User: The target is the sporulation protein YabP from an Oscillospiraceae bacterium.

Target sequence: MDGGVFMQNNSIAAPQNIVMENRKNLRVSGVKDIDSFTETRIVLSTIMGELVIRGEDLHVTALDAETGDFSMTGNISSCVYSRKSVMDGPIKKLFR

Starting nanobody, numbered sequentially: EVQLVESGGGLVQAGGSLRLSCVASGITISRVAMAWYRQPPGNERDWVATIIYRRINYADSVKGRFTVSRDNAKNTLYLQMNSLEPEDTATYYCWDALNDIWGQGTLVTVSS

Modelled complex:
């Protein structure tokens, strides 16, 4: 199919791209919402799970909710998908 | 070209209210991180609030007294200021975080 294929039409697996330039600029596709933001931490809800960005002087610059395109600037130290069960897995079950 | 024009400043007594407007052109404010800053006389610009999509963060000093909203049809950002105190005296600016564009500012003076 030539150019008429949307990610929705082919499968449920839409691609997500994370592009970081010079540790100063970050663009993320597939963003559904911004859960929180401060100058040191930004938390995104994305089609591929929660994404946590840490650094200094972090600023969200844009989110187009229709396309899911997100951008930010700052001094970025990490960009990590959160795993909610890392601390809660075996240890949580032991103490429940 | 992005332009931001603030208005609505003036003289108000302590305990009073004002609503500031920031009319934007050249951007769609619902897609951009927008902020209010203020510069008290003789001081640096202080962050007041940031809005992006449906999230709004406020500085602790204004939380509960100030409310940010926007009217997407008018491409206008608002700052509703209630329970004003003399410490709120400043020139208020709106800021387009994507393009790093500031308005000219609108002066708010709160008398005791």
């Amino acid at each position: 199919m030539d150019g008429g294929v949307f990610m929705q039409n082919n499968s449920i697996a839409a691609p997500q791209n994370i592009v970081m330039e010079n540790r100063k600029n970050l663009r993320v596709s597939g963003v559904k919402d911004i859960d929180s933001f401060t100058e040191t931490r930004i938390v995104l809800s994305t089609i591929m799970g929660e994404l946590v960005i840490r650094g200094e002087d972090l600023h969200v610059t844009a989110l187009d909710a229709e396309t899911g395109d997100f951008s930010m600037t700052g001094n970025i130290s990490s960009c990590v998908y959160s795993r909610k069960s890392v601390m809660d897995g075996p240890i949580k079950k032991l103490f429940r | 070209e992005v332009q931001l024009v603030e208005s609505g400043g003036g003289l108000v007594q302590a305990g009073g209210s004002l609503r500031l407007s920031c009319v934007a052109s050249g951007i769609t404010i619902s897609r951009v991180a927008m902020a209010w800053y203020r510069q008290p006389p003789g001081n640096e610009r202080d962050w007041v609030a940031t809005i992006i999509y449906r999230r709004i963060n406020y500085a602790d000093s204004v939380k509960g007294r100030f409310t940010v909203s926007r009217d997407n049809a008018k491409n206008t950002l608002y700052l509703q200021m209630n329970s004003l105190e003399p410490e709120d005296t400043a020139t208020y600016y709106c800021w387009d975080a994507l393009n790093d564009i500031w308005g000219q500012g609108t002066l708010v003076t709160v008398s005791s």

Model: All structures here, and all judgments of whether binding rises, falls or holds, are computed rather than measured.

User: The first trial is A33L+N57Q. The binder's Ala33 in CDR1 and Asn57 in CDR2 touch the target's Thr61 and Phe37 respectively, each hydrogen-bonding to its partner's backbone. Is this an improvement over the parent, the starting design?

Model: No, it's predicted to be a large step backward. No reliable binding pose emerges. Both side chains grow and may crowd the target's strands, but their effects can't be separated.

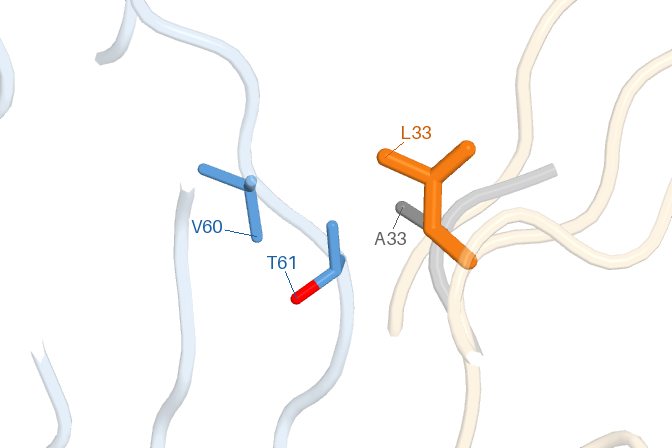
A33L near the target's Val60 and Thr61, with the old side chain gray, the new one orange and target residues blue. The close-ups each come from a single predicted structure, whose polar contacts are dashed; the text counts only contacts that most of the models share.

User: In CDR2, Arg55 forms a salt bridge with the target's Asp35, touches Ile34 and hydrogen-bonds to its backbone. Does R55F bind more tightly or more loosely than the parent?

Model: Far more loosely, by prediction. The complex becomes uncertain. A rigid, nonpolar ring probably fits poorly beside this acidic stretch of the target.

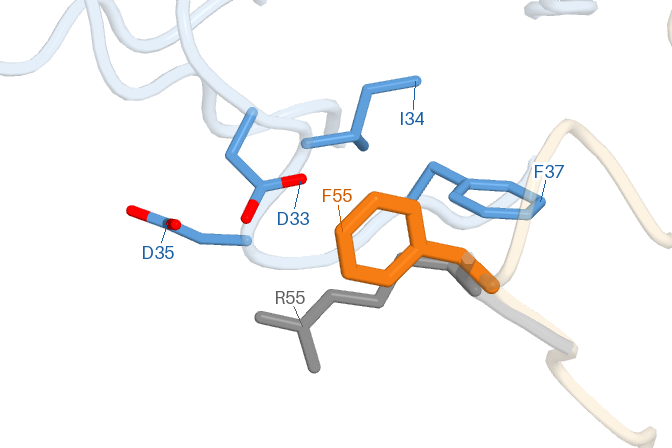
R55F with the target's Asp33, Ile34, Asp35 and Phe37.

User: I52V+R55S changes that arginine and CDR2's Ile52, which lies against the target's Ile34, Phe37, Val60, Ala62 and Leu63. Would it bind less well?

Model: No, it's predicted to bind better, and becomes the parent. Val52 keeps the target's Ile34, Phe37 and Val60. Ser55 gives up the salt bridge, but still hydrogen-bonds to the Ile34 backbone and now touches Phe37. Smaller side chains may seat the loop more comfortably, though neither mutation can be credited alone.

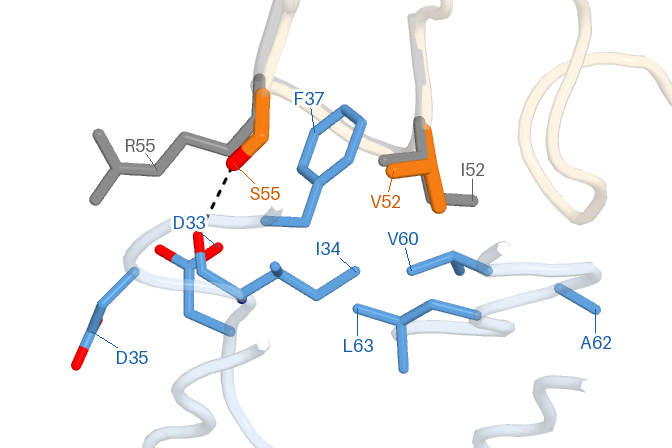
I52V+R55S with the target's Ile34, Asp35, Phe37 and Val60.

User: CDR1's Arg31 now makes a backbone hydrogen bond with the target's Leu63, rests on Asp64, and forms salt bridges with Asp64 and Glu66. How would you describe the impact of R31K?

Model: Positive, the predictions suggest, so it is carried forward. Lysine keeps the positive charge and all the same contacts, which leaves the gain unexplained.

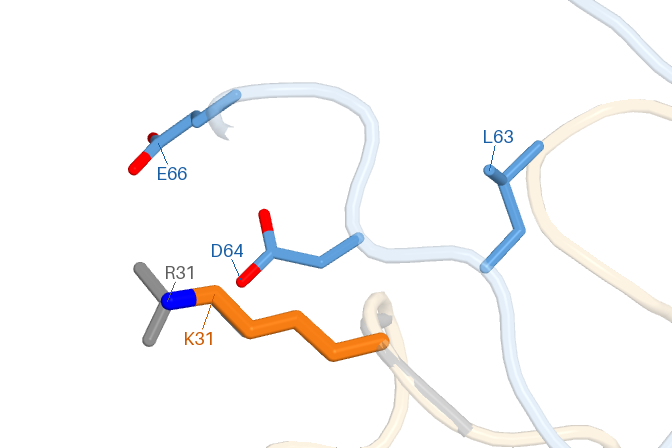
R31K with the target's Leu63, Asp64 and Glu66.

User: In CDR3, Ala97 grazes the target's Val60 and Thr61, while Leu98 sits against Thr61 and Ala62. Should I expect A97I+L98S to boost binding?

Model: No, expect a decline. Both new residues touch the target's Thr61, but the Ala62 contact disappears, as does the salt bridge from the binder's Lys31 to Glu66. Serine may cover too little surface, though Ile97 could also contribute.

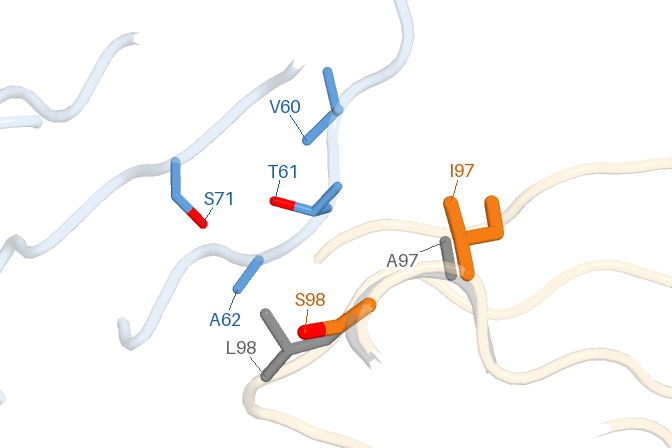
A97I+L98S with the target's Val60, Thr61 and Ala62.

User: S55D+L98V replaces that leucine along with Ser55, which contacts the target's Phe37 and the Ile34 backbone. Does it improve on the parent?

Model: No, the computed result is a large step backward, with no dependable pose. Aspartate may be repelled by the target's Asp33 and Asp35, and valine has less reach than leucine. Either could be responsible.

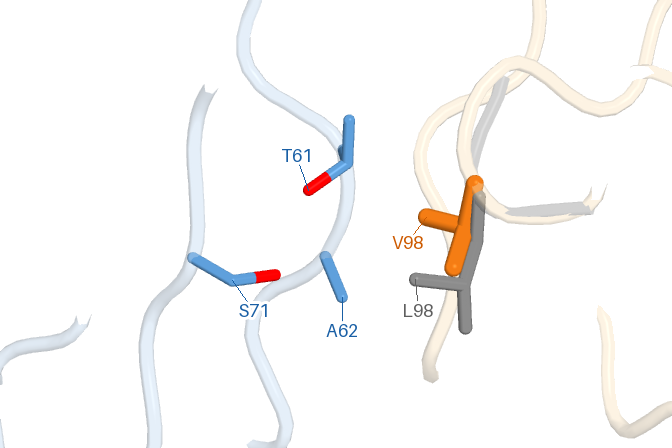
L98V laid onto the parent's pose, with the target's Thr61, Ala62 and Ser71.

User: Next is K31H+A33Y. The binder's Lys31 pairs with the target's Asp64 and Glu66, and its Ala33 nestles against Val60 and Thr61. Tighter or looser?

Model: Much looser, in the prediction, and the binder can't be placed with confidence. Histidine is mostly uncharged, which would weaken the salt bridges, while tyrosine may be too bulky where the backbones meet.

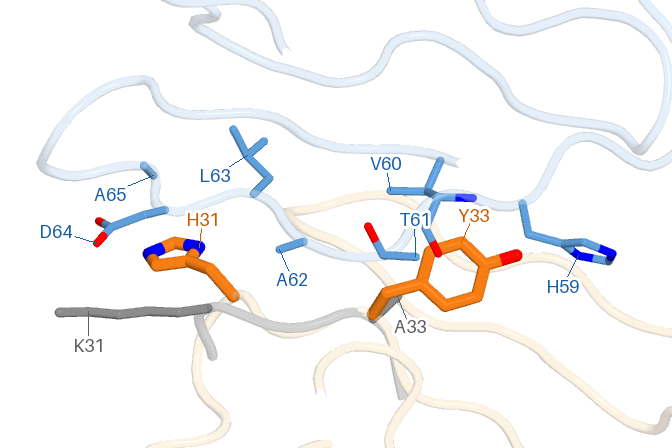
K31H+A33Y laid onto the parent's pose, with the target's Val60, Thr61, Leu63 and Asp64.

User: A33Y+Y53N alters the same alanine plus CDR2's Tyr53, which touches the target's Asp33, Leu63 and Ala65. Would this bind less well than the parent?

Model: Yes, far less well, as modelled. Again there is no trustworthy pose. Tyrosine at the binder's position 33 is a recurring suspect, but Asn53 also sacrifices nonpolar surface.

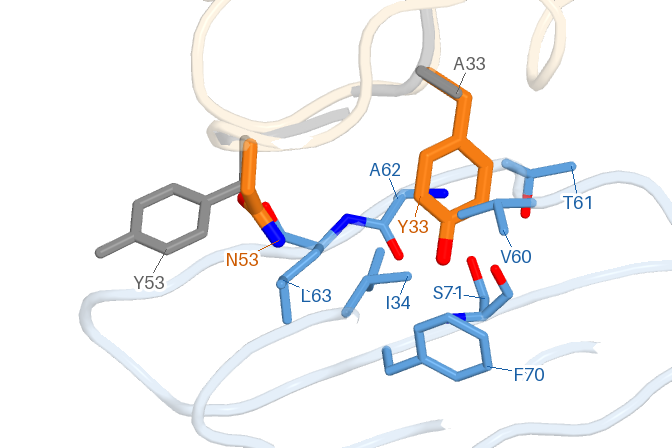
A33Y+Y53N laid onto the parent's pose, with the target's Val60, Thr61 and Leu63.

User: What is the impact of Y53L, which puts leucine in place of the ring touching those three target residues?

Model: It's predicted to be positive, making this the new parent. Leu53 keeps all three contacts, and the binder's Val52 now reaches the target's Leu63. A more compact hydrophobic side chain may let the loop settle closer.

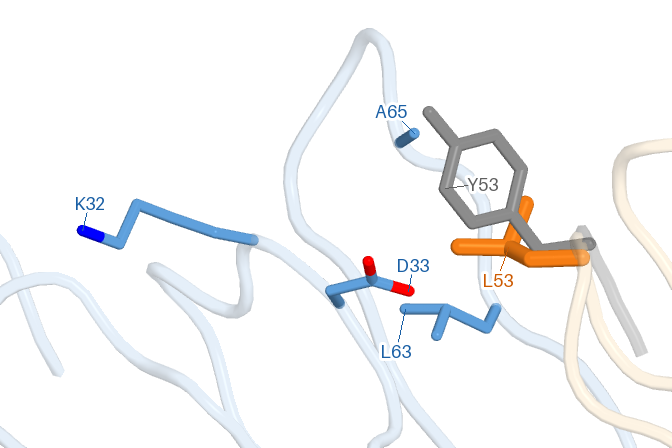
Y53L with the target's Asp33, Leu63 and Ala65.

User: I51Y+L53Y changes that leucine and CDR2's Ile51, which has no consistent contact with the target. Should I expect a boost?

Model: No, a decline is predicted. Tyr51 makes no lasting contact either, and Tyr53 keeps the leucine's partners. The binder's Ala97 gains the target's Thr61, but its Val52 loses Leu63. That fits a preference for Leu53, although Tyr51 may share the blame.

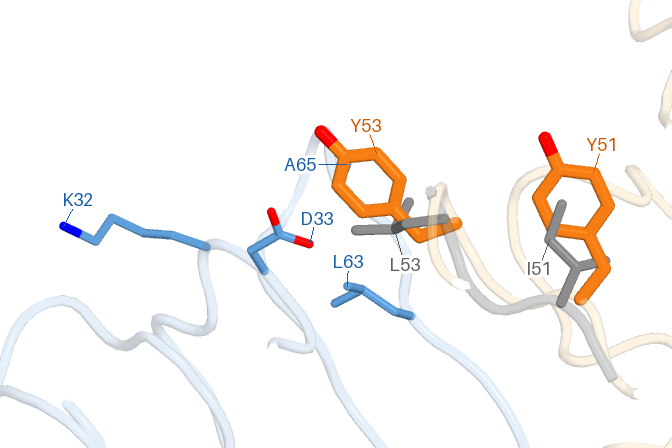
I51Y+L53Y with the target's Asp33, Leu63 and Ala65.

User: The binder's Ala33 still touches the target's Val60 and Thr61, bonding backbone to backbone with the latter. Is A33M an improvement?

Model: No, it's a large predicted setback, with no convincing pose. This mutation stands alone, so it suggests that even a flexible side chain is too big where the backbones approach so closely.

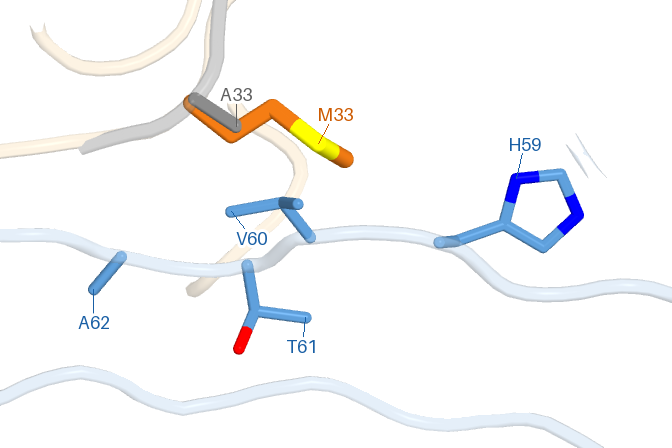
A33M laid onto the parent's pose, with the target's Val60, Thr61 and Ala62.

User: Consider K31R+S55D. The binder's Lys31 bridges to the target's Asp64 and Glu66, and its Ser55 now rests against Ile34 and Phe37. Is binding tighter or looser?

Model: It's expected to be far looser, and the pose is unresolved. Arg31 is compatible with the interface in earlier designs, so Asp55, near the target's aspartates, is the likelier main cause.

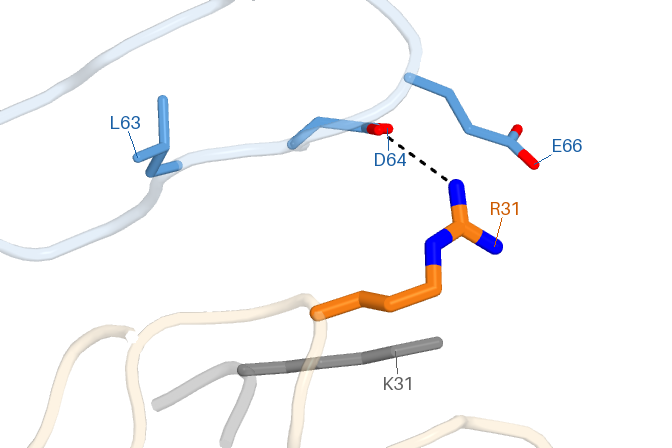
K31R with the target's Leu63, Asp64 and Glu66.

User: Thr50 in CDR2 leans on the target's Phe37. Would T50A bind less well?

Model: Yes, less well, according to the prediction. Ala50 still touches that ring, but presumably covers less of it.

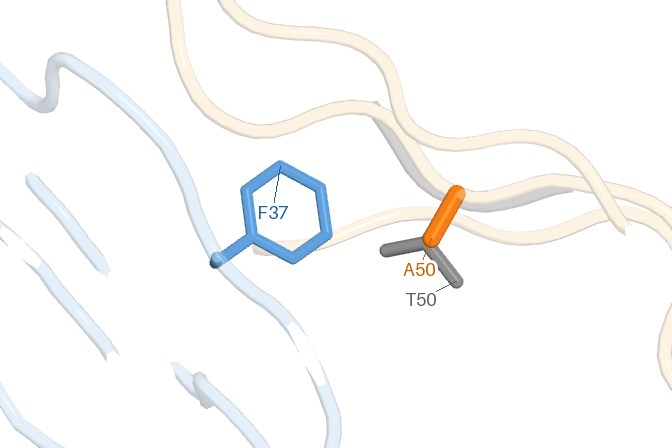
T50A with the target's Phe37.

User: How would you describe the impact of L98V alone, at the CDR3 contact with the target's Thr61 and Ala62?

Model: Strongly negative, most likely, as no credible pose is computed. Valine is hydrophobic too, so leucine's length or shape seems to matter. This mutation could by itself account for the S55D+L98V result.

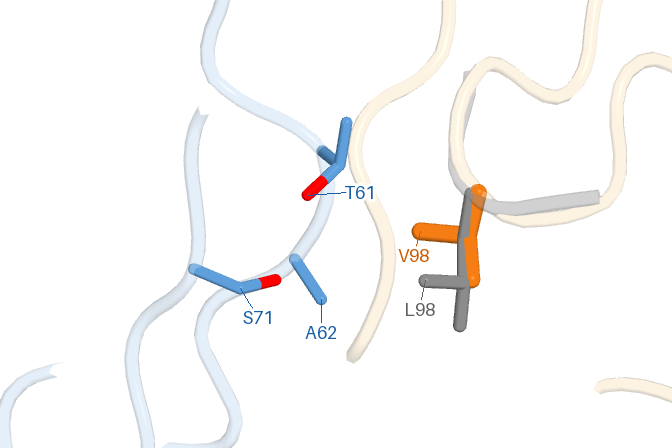
L98V laid onto the parent's pose, with the target's Thr61, Ala62 and Ser71.

User: The binder's Leu53 lies against the target's Asp33, Leu63 and Ala65. Should I expect L53S to boost binding?

Model: No, expect a steep decline. Ser53 hydrogen-bonds to the target's Asp33 and keeps Leu63, but loses Ala65. The binder's Val52 also loses Leu63, and its Lys31 loses Glu66. The new hydrogen bond apparently can't replace the hydrophobic packing.

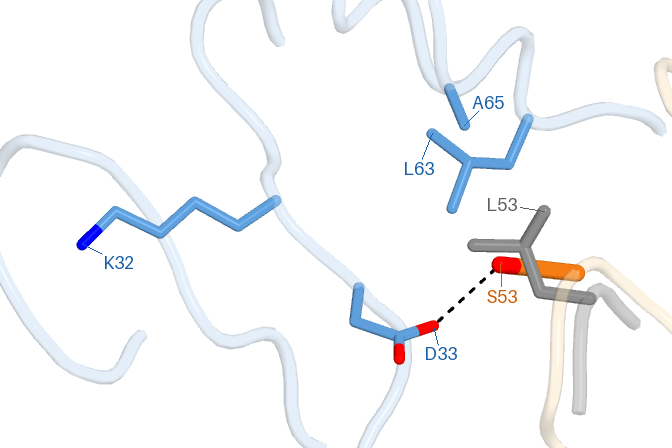
L53S with the target's Asp33, Leu63 and Ala65.

User: In S55D+N57S, the outgoing Ser55 touches the target's Ile34 and Phe37, while Asn57 touches Phe37 and hydrogen-bonds to its backbone. Is this better than the parent?

Model: No, it's modelled as much worse. Asp55 sits close to the like-charged Asp33 of the target, and Ser57 touches Phe37 without the hydrogen bond. The binder's Ala97 picks up Thr61, but its Lys31 loses Glu66 and its Val52 loses Leu63. Repulsion and the missing bond may both contribute.

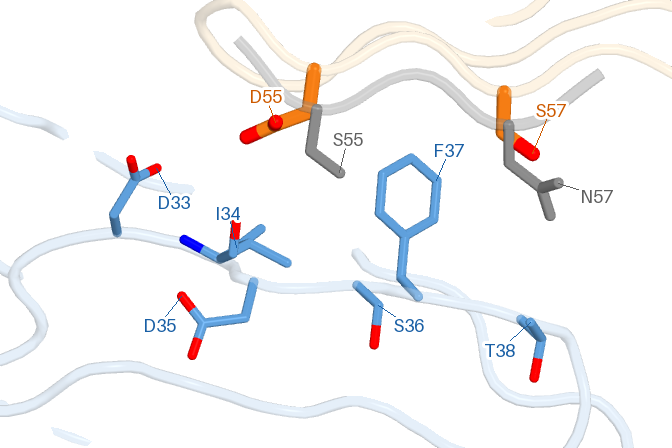
S55D+N57S with the target's Asp33, Ile34, Asp35 and Phe37.

User: CDR1's Ser30 only brushes the target's Leu63. Does S30V bind more tightly or more loosely?

Model: Neither; it's predicted to bind about as well, so the parent stays. Valine makes the same glancing contact, probably too peripheral to matter.

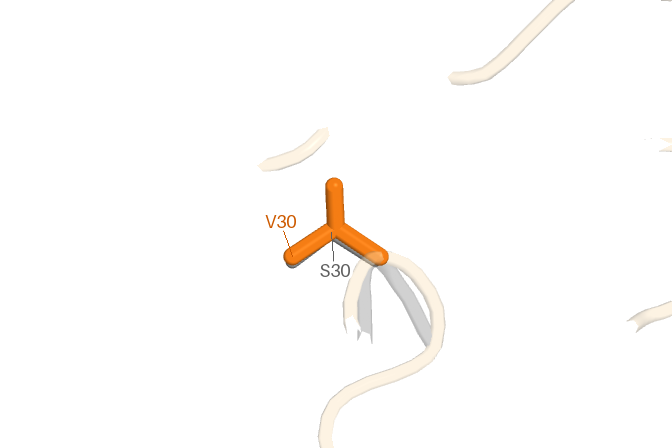
S30V, with no target residue close enough to be drawn.

User: Take A33V+V52L. The binder's Ala33 meets the target's Val60 and Thr61, and its Val52 meets Ile34, Phe37, Val60 and Leu63. Would it bind less well?

Model: Yes, far less well by prediction, with no well-defined pose. Both mutations add bulk beside the target's Val60 and may overfill the space, though neither is isolated.

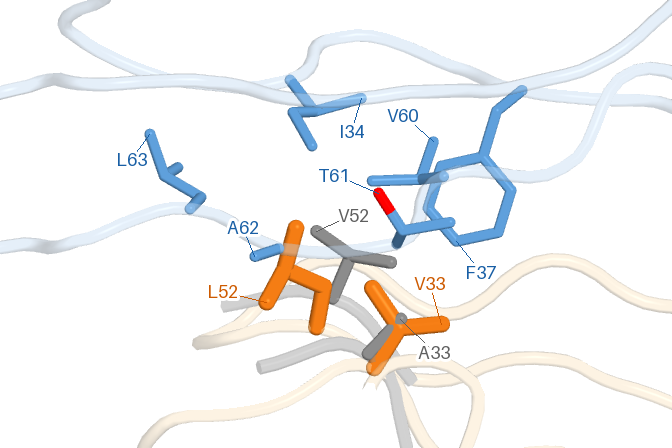
A33V+V52L with the target's Ile34, Phe37, Val60, Thr61 and Leu63.

User: What about the impact of T50H+I51F? The binder's Thr50 touches the target's Phe37, while its Ile51 has no regular partner on the target.

Model: Very negative, the predictions indicate, and the binder's placement is uncertain. Histidine might crowd the target's Phe37, or phenylalanine might disturb the nanobody's own packing.

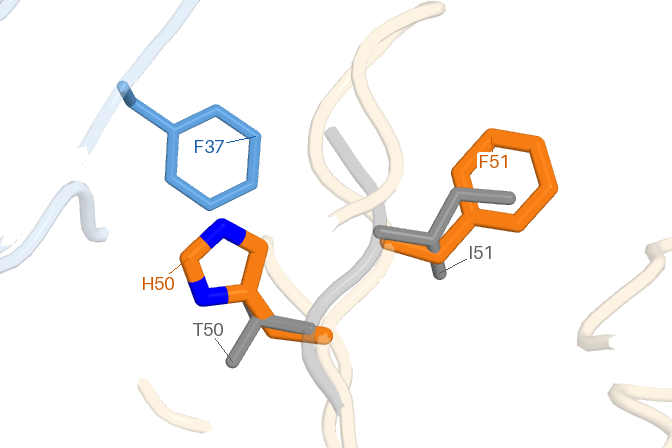
T50H+I51F laid onto the parent's pose, with the target's Phe37.

User: Which design is best overall?

Model: The one carrying R31K+I52V+Y53L+R55S. It is predicted to bind far better than the starting design, with a confidently modelled interface.

Its sequence: EVQLVESGGGLVQAGGSLRLSCVASGITISKVAMAWYRQPPGNERDWVATIVLRSINYADSVKGRFTVSRDNAKNTLYLQMNSLEPEDTATYYCWDALNDIWGQGTLVTVSS

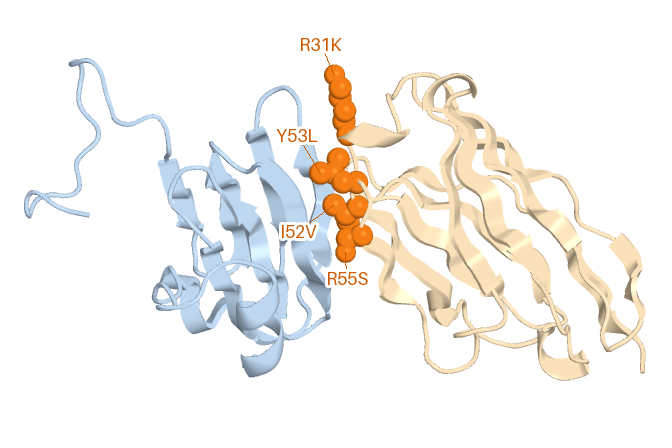
The whole final complex, target pale blue and binder pale orange, with side chains that differ from the start as orange spheres.

User: What does this target want from a binder?

Model: The predictions favor compact hydrophobic side chains on the target's Ile34, Phe37, Val60 and Leu63, with positive charges at the acidic margins. In CDR2, that means Val52 and Leu53, with Thr50, Ser55 and Asn57 around the target's Phe37, the asparagine bonding to its backbone. The binder's Arg54 pairs with the target's Asp33, though no trial changes it.

In CDR1, they favor Lys31 facing the target's Asp64 and Glu66, and a tiny Ala33, with these two residues making backbone hydrogen bonds to the target's Leu63 and Thr61. In CDR3, they favor Leu98 against the target's Thr61 and Ala62.

On the binder, they argue against enlarging Ala33, shrinking Thr50 or Leu98, and placing a small polar residue at 53 or phenylalanine at 55. Aspartate at 55 and aromatic rings at 51 also look unfavorable, though those appear only alongside other mutations.